Target (PqqD family protein from unclassified Rothia, possibly one domain of it): MLYSRHRASAFTLRSDVESTENFETDCLYIANLETSVISIIDGVGIAIWNLLEEPIEDIDLIAAVAQIFGETSEVVAEGTLTFLEHLQESGFVEIQ

Starting design (a 65-residue minibinder): MTRRERALVAIDQLEALGLRLAGRYGPDGEVPVPYMTFIPDENEAIAERRPIPIRELLAMIRALR

Predicted structure:
Amino acid sequence: MLYSRHRASAFTLRSDVESTENFETDCLYIANLETSVISIIDGVGIAIWNLLEEPIEDIDLIAAVAQIFGETSEVVAEGTLTFLEHLQESGFVEIQ
Amino acid sequence: MTRRERALVAIDQLEALGLRLAGRYGPDGEVPVPYMTFIPDENEAIAERRPIPIRELLAMIRALR
């Protein structure tokens, strides 16, 4: 399955909005500008969003996540696909 | 209208909503916002709502420009 960001997605990092020293992890503020849906992706999930900068096959995305977190693909596959499902249900990702 | 112009109109509409929320509940009032959390160690992903201050929501919306 080829996944891509929804074309109407707009996003920014909390670190680009706030100049405080007190945040422990960054997060991503994201909106679908067609539906007005707004969500927050925590720092670990930002890695998945970054991997979606270009369209990517689910198997390649899972392998990249596994490499980033030092796990095997089998260990992260289900959580990765569930995270993609949440992004799709909220209107931030499409299956091509 | 250009794609950029349409995006700015949409962001203005989001800001107007945020300003109405701030008027009703105060800028320190909180609203639930969906958080999407990935937990690779547990092979899980969670979507849940967490409260954020309306002033933070407005700052976020303004930064999308």

Every structure and binding effect described here was computed; none was measured.

## E56→V

E56, in the binder's second helix, hydrogen-bonds to the target's Y29 and lies against its ring, though it also sits near a like charge, the target's E18. What does the substitution E56→V do to predicted binding?

It is predicted to impair binding, so E56 stays. V56 only grazes Y29 and cannot replace the hydrogen bond. Easing the repulsion from E18 probably doesn't make up for that loss.

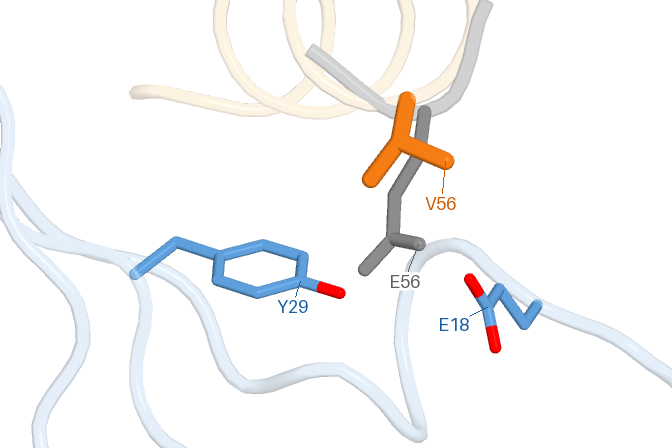
Close-up of E56→V with the target's E18 and Y29 drawn; the old side chain is gray, the new one orange and the target's residues blue. Only one of the repeated predictions is pictured each time, with dashes for its possible hydrogen bonds; only those that persist from model to model count as bonds in the text.

## F38→V

F38, on the binder's first strand, fills a greasy pocket formed by the target's V44, I48, V65, T80 and F83, with G79 alongside. Valine is also greasy, but smaller. Is F38→V good enough?

Predicted affinity is lower, and F38 is kept. Of those pocket contacts, V38 holds only the one with V44. Elsewhere, the binder's I11 and L64 gain contacts with the target's V17 and R14, but P40 loses F69. The likely reason is size: valine is too small to fill the space.

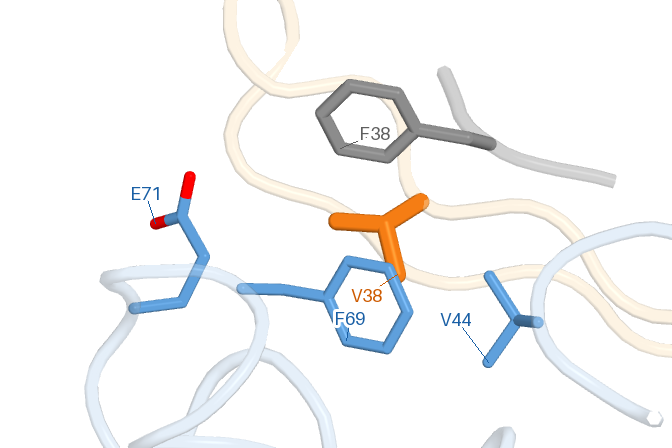
Close-up of F38→V, the old binder laid onto the new pose, with the target's V44, F69 and E71 drawn.

## L57→F

L57, in the second helix, rests against the target's I38. Would a larger, aromatic side chain, L57→F, hold on better?

The variant comes out behind in the prediction, so the leucine remains. F57 has no steady contact with the target, and the binder's M36 loses its contact with the target's I41. The ring is perhaps too bulky to settle where leucine did.

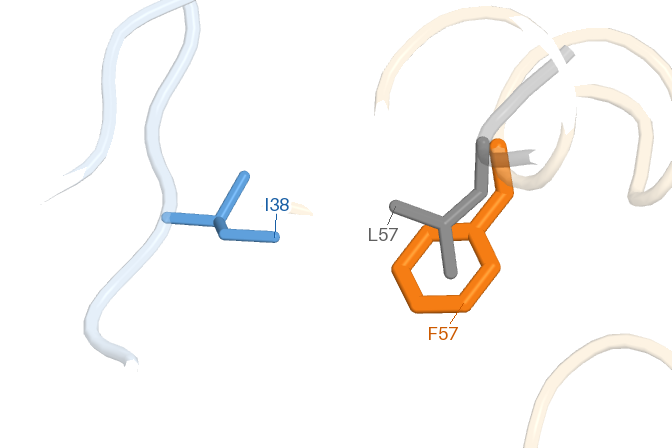
Close-up of L57→F with the target's I38 drawn.

## A7→I

A7, in the first helix, just reaches the target's L33. Does a bigger greasy side chain, A7→I, turn this light touch into a firm one?

No: the calculation strongly disfavors it, and A7 stays. I7 touches L33 as lightly as before, while the binder's T37 loses its hydrogen bond to the target's D42. The contacts don't fully account for so large a predicted loss; added bulk in a tight spot is one possibility.

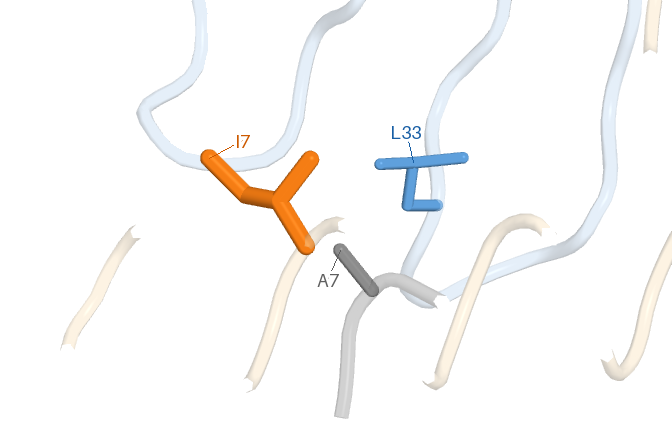
Close-up of A7→I with the target's L33 drawn.

## P34→I

P34, on the first strand, pairs backbone to backbone with the target's I40. What follows from P34→I?

Predicted affinity is higher, and I34 joins the working design. I34 keeps the pairing with I40, adds backbone hydrogen bonds to the target's I38 and S39, and lays its side chain against S39. The binder's R4 also gains a hydrogen bond to the backbone of the target's V17. The gain probably owes something to the longer side chain, which reaches S39.

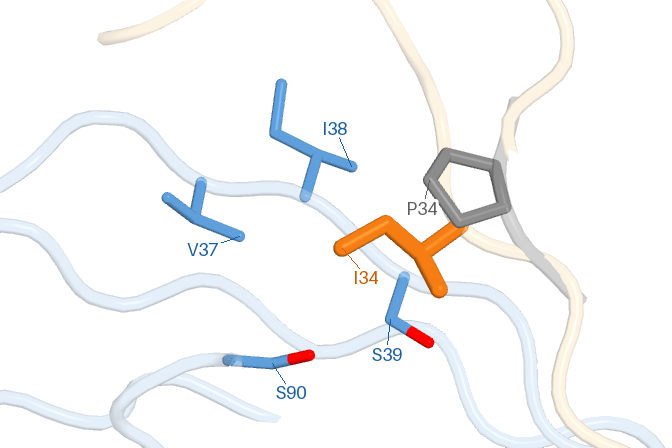
Close-up of P34→I with the target's V37, I38, S39 and S90 drawn.

## I34→Q

Does position 34 need a greasy side chain, or only a longer one than proline's? The variant I34→Q keeps the length but adds polarity, at a residue that now bonds with I38, S39 and I40 and rests against S39.

The prediction hardly moves, so I34 is retained. Q34 hydrogen-bonds to the target's S39 and S90 and keeps the backbone pairing with I40, but not that with I38. The whole pose shifts too, so the comparison is not a clean one. Polar contacts with the two serines may stand in for what isoleucine provides.

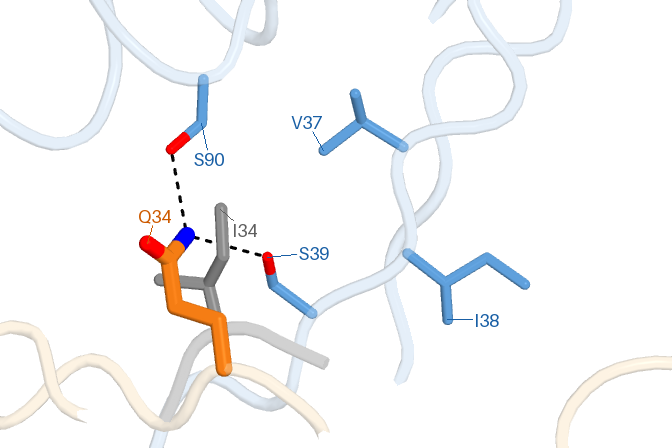
Close-up of I34→Q with the target's V37, I38, S39 and S90 drawn.

## L19→E

L19, late in the first helix, has no steady contact with the target. Does it matter if this greasy residue becomes charged, as in L19→E?

It does: the calculation favors the variant, and E19 is carried forward. E19 touches nothing on the target either. The binder's L14 and I61 now reach the target's Y29, while L64 loses R14. Since residue 19 itself makes no contact, the cause is unclear; a charged side chain may simply suit a position facing water.

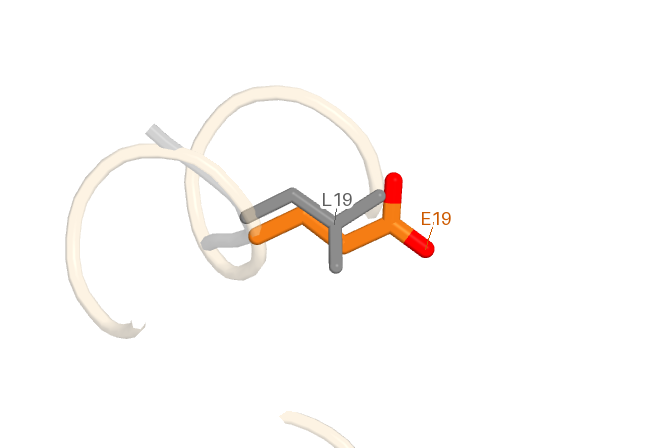
Close-up of L19→E, with no target residue near enough to be drawn.

## Y35→F

Y35, on the first strand, rests against the target's I40. Y35→F removes only the hydroxyl group. Is it missed?

Apparently not: predicted affinity is about the same, and the working design keeps Y35. F35 still lies against I40, although M36 loses a backbone hydrogen bond to the target's D42. The aromatic ring probably supplies most of what this contact needs.

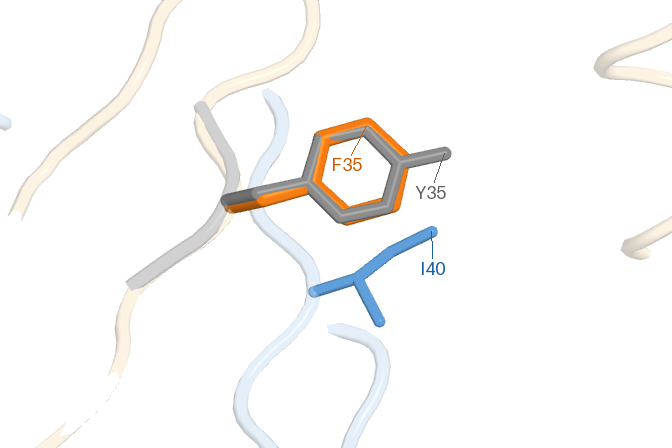
Close-up of Y35→F with the target's I40 drawn.

## M1→S

M1 sits at the loose start of the binder, without steady contact with the target. What does M1→S change?

Very little: the prediction shows no clear gain or loss, and M1 stays. S1 makes no steady contact either, which fits the result. F38 picks up the target's G45, without visible benefit.

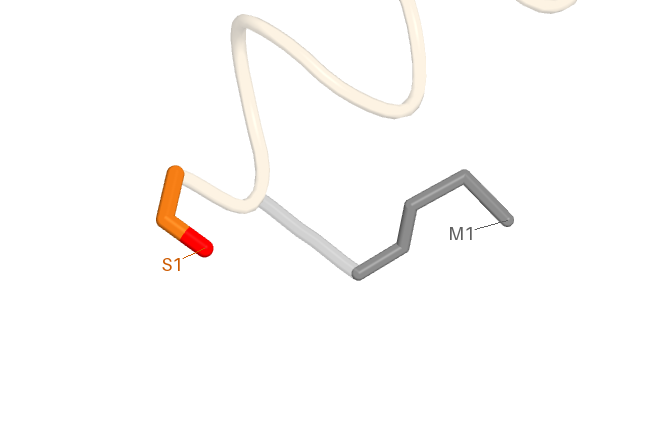
Close-up of M1→S, the old binder laid onto the new pose, with no target residue near enough to be drawn.

## P27→L

P27 lies in a loop, out of steady contact with the target. Would a flexible, greasy residue do better there, as in P27→L?

The two come out level in the prediction, and P27 is kept. L27 finds no steady contact, so its greasy surface has nothing on the target to work with.

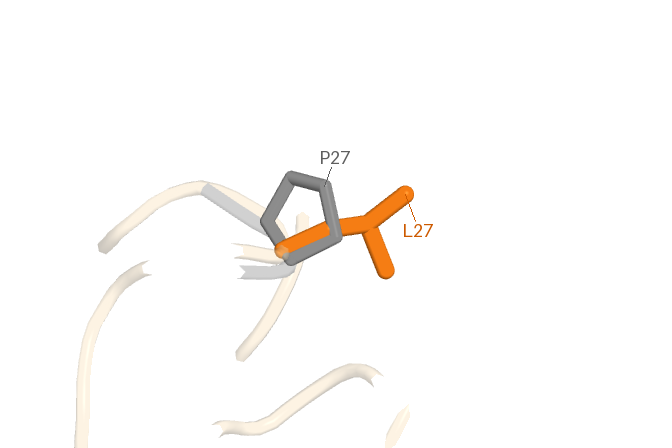
Close-up of P27→L, with no target residue near enough to be drawn.

## N43→I

N43, on the second strand, hydrogen-bonds to the backbone of the target's V75, E78 and G79, and lies against V75, V76 and E78. How much is lost when N43→I removes the polar group?

Surprisingly little: predicted affinity is essentially unchanged, and N43 stays. I43 keeps only the contact with V76, and A45 loses its backbone hydrogen bond to the target's H86. The binder's R4 does gain V17. Isoleucine's greasy contact with V76 may offset part of the loss, but the contacts alone would suggest a worse result.

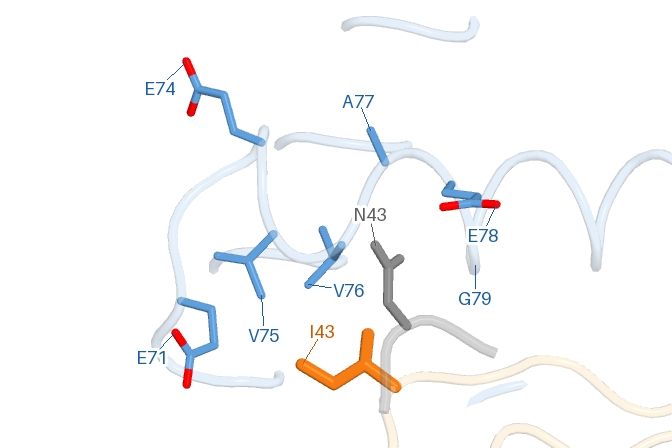
Close-up of N43→I with the target's E71, E74, V75, V76, A77, E78 and G79 drawn.

## P32→S

P32, at the start of the first strand, comes just within reach of the target's I38. Does it matter whether this residue is proline or the small, polar serine of P32→S?

By the calculation, hardly at all, and P32 remains. S32 touches I38 just as faintly. With so little contact to begin with, there is little to lose.

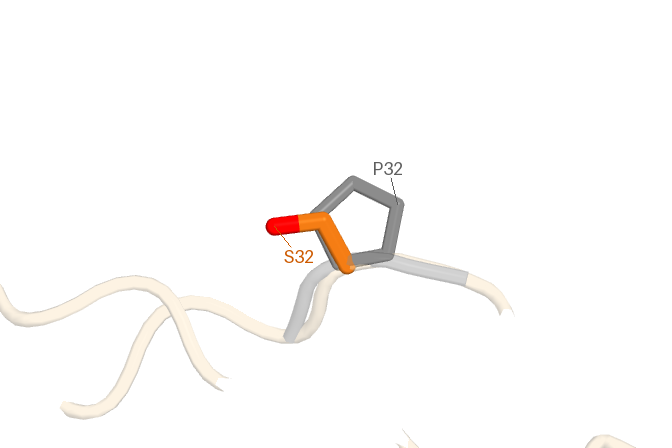
Close-up of P32→S, with no target residue near enough to be drawn.

## L21→E

L19→E put a glutamate in the first helix. Two residues on, L21 lightly touches the target's S36 and I38. Does L21→E fare the same way?

This one is predicted to impair binding, and L21 is kept. E21 still grazes S36 but loses I38, and M36 loses its backbone bond to D42. That second loss also came with Y35→F, at no clear cost, so the likelier reason is a charge placed beside greasy I38.

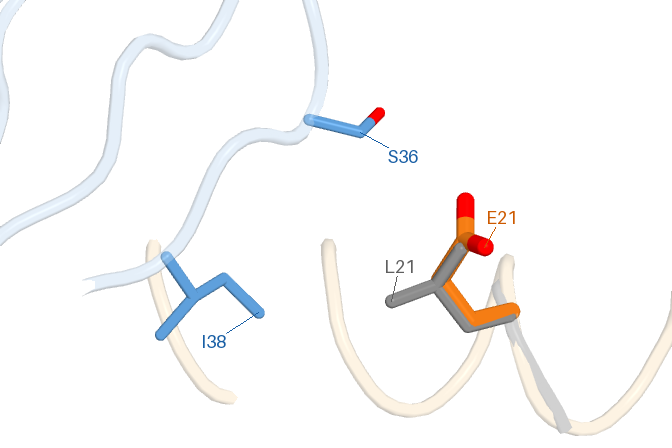
Close-up of L21→E with the target's S36 and I38 drawn.

## E44→R

E44, on the second strand, brushes the target's G79. What does reversing its charge, E44→R, do?

Predicted binding stays about where it was, and so does E44. R44 brushes G79 in the same way, and M36 again loses its backbone bond to D42. Glycine has no side chain for either charge to engage, which may be why the swap matters so little.

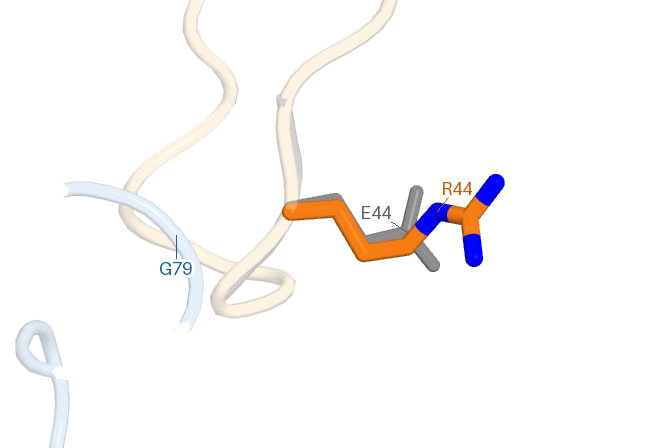
Close-up of E44→R with the target's G79 drawn.

## M36→R

M36, on the first strand, reaches among the target's I41, F83, H86, L87 and F92, while its backbone bonds with I40 and D42. Arginine is also long, and it can hydrogen-bond. Is M36→R an improvement?

It brings a large predicted loss, and M36 stays. R36 does gain hydrogen bonds to the target's S39 and S90 and keeps its backbone bonds, but gives up L87 and F92. A positive charge probably fits poorly in such greasy surroundings.

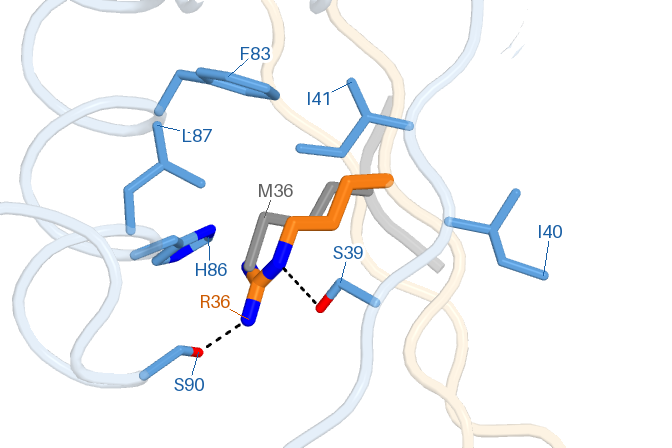
Close-up of M36→R with the target's S39, I40, I41, F83, H86, L87 and S90 drawn.

## G18→L

G18, beside E19 in the first helix, has no steady contact with the target. Does giving it a side chain, G18→L, help?

The variant comes out ahead in the prediction, and L18 enters the working design. L18 lightly touches the target's I38, and the binder's R6 gains a contact and a hydrogen bond at the target's F11. Glycine makes helices more flexible, so a steadier helix may contribute as much as the faint new touch.

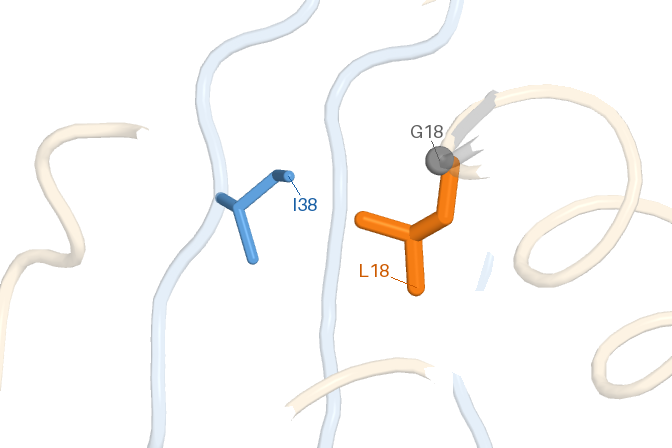
Close-up of G18→L with the target's I38 drawn.

## M60→L

M60, in the second helix, lies against the target's Y29. Leucine is greasy too, but differently shaped. Does M60→L change the outcome?

No clear difference is predicted, and M60 remains. L60 keeps the contact with Y29, so either greasy side chain seems to serve.

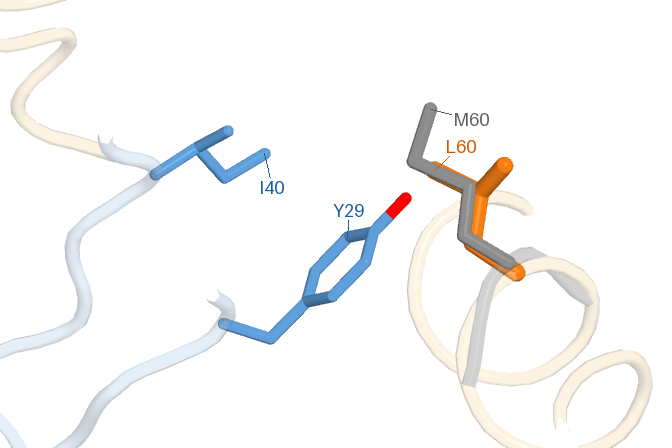
Close-up of M60→L with the target's Y29 and I40 drawn.

## F38→W

Valine left the pocket around F38 underfilled. F38 now touches the target's V44, I48, V65, F69, G79, T80 and F83. Does the larger ring of F38→W fill it better?

Predicted affinity is lower again, and F38 stays. W38 gains V76 but loses F69 and F83, and the binder's R6 loses its salt bridge with the target's D16. Tryptophan is probably too large here, as valine was too small.

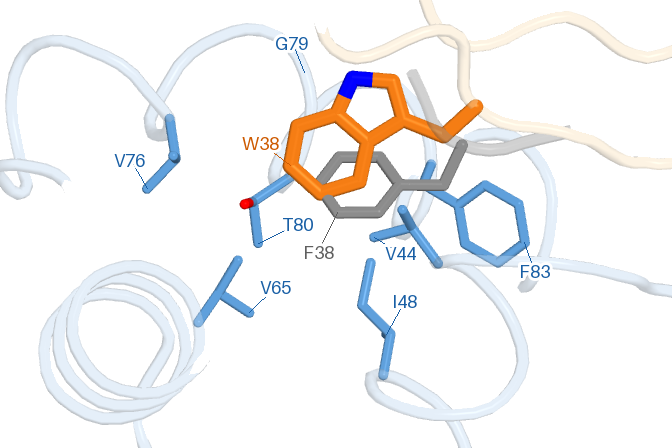
Close-up of F38→W with the target's V44, I48, V65, V76, G79, T80 and F83 drawn.

## V33→F

V33, on the first strand, lies against the target's I38, S39 and I40. Would an aromatic ring, V33→F, grip this strand more firmly?

The calculation disfavors it heavily, and V33 is kept. F33 touches the same three residues, so its own contacts don't explain the drop. Away from the site, R6 loses both its salt bridge with D16 and its contacts with F11. The extra bulk may disturb the fit.

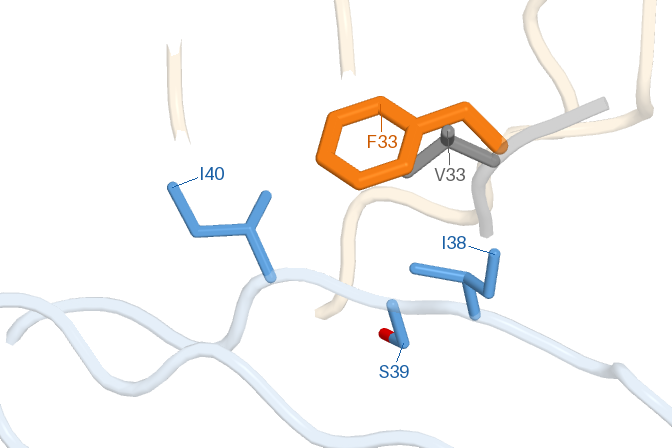
Close-up of V33→F with the target's I38, S39 and I40 drawn.

The best design is therefore the starting one with P34→I, L19→E and G18→L, and its predicted affinity is far higher than the start's.

Final design: MTRRERALVAIDQLEALLERLAGRYGPDGEVPVIYMTFIPDENEAIAERRPIPIRELLAMIRALR

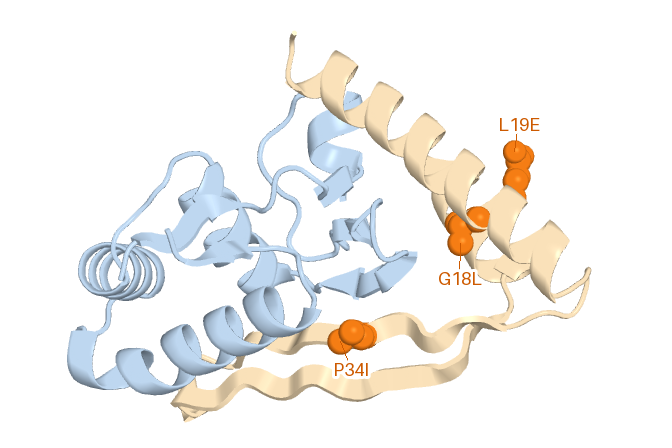
The whole final complex, with the target pale blue, the binder pale orange and the side chains that differ from the start shown as orange spheres.

## What this target wants from a binder

The predictions favor a binder strand paired with the target's I38–D42 stretch, with side chains of the right size. Position 38 wants phenylalanine: both the smaller valine and the larger tryptophan lose. Position 36 wants a long, greasy, uncharged side chain; arginine fares far worse. Position 33 favors valine over phenylalanine. Position 34 gains from isoleucine, and glutamine does about as well, so reaching S39 seems to matter more than greasiness. At 35, the ring matters more than the hydroxyl.

In the first helix, keep residue 7 small and residue 21 greasy. Leucine at 18 and glutamate at 19 help, though neither makes firm contact, so the reasons remain uncertain. R3 and R6 form salt bridges with D16 in the final model, but neither was varied.

In the second helix, E56 and L57 are better left alone, while position 60 accepts methionine or leucine against Y29. Position 43 tolerates isoleucine despite the lost hydrogen bonds, and the changes tried at 1, 27, 32 and 44 make little difference.

What to avoid, then, is charge beside the target's greasy residues, and extra bulk where the fit is already close.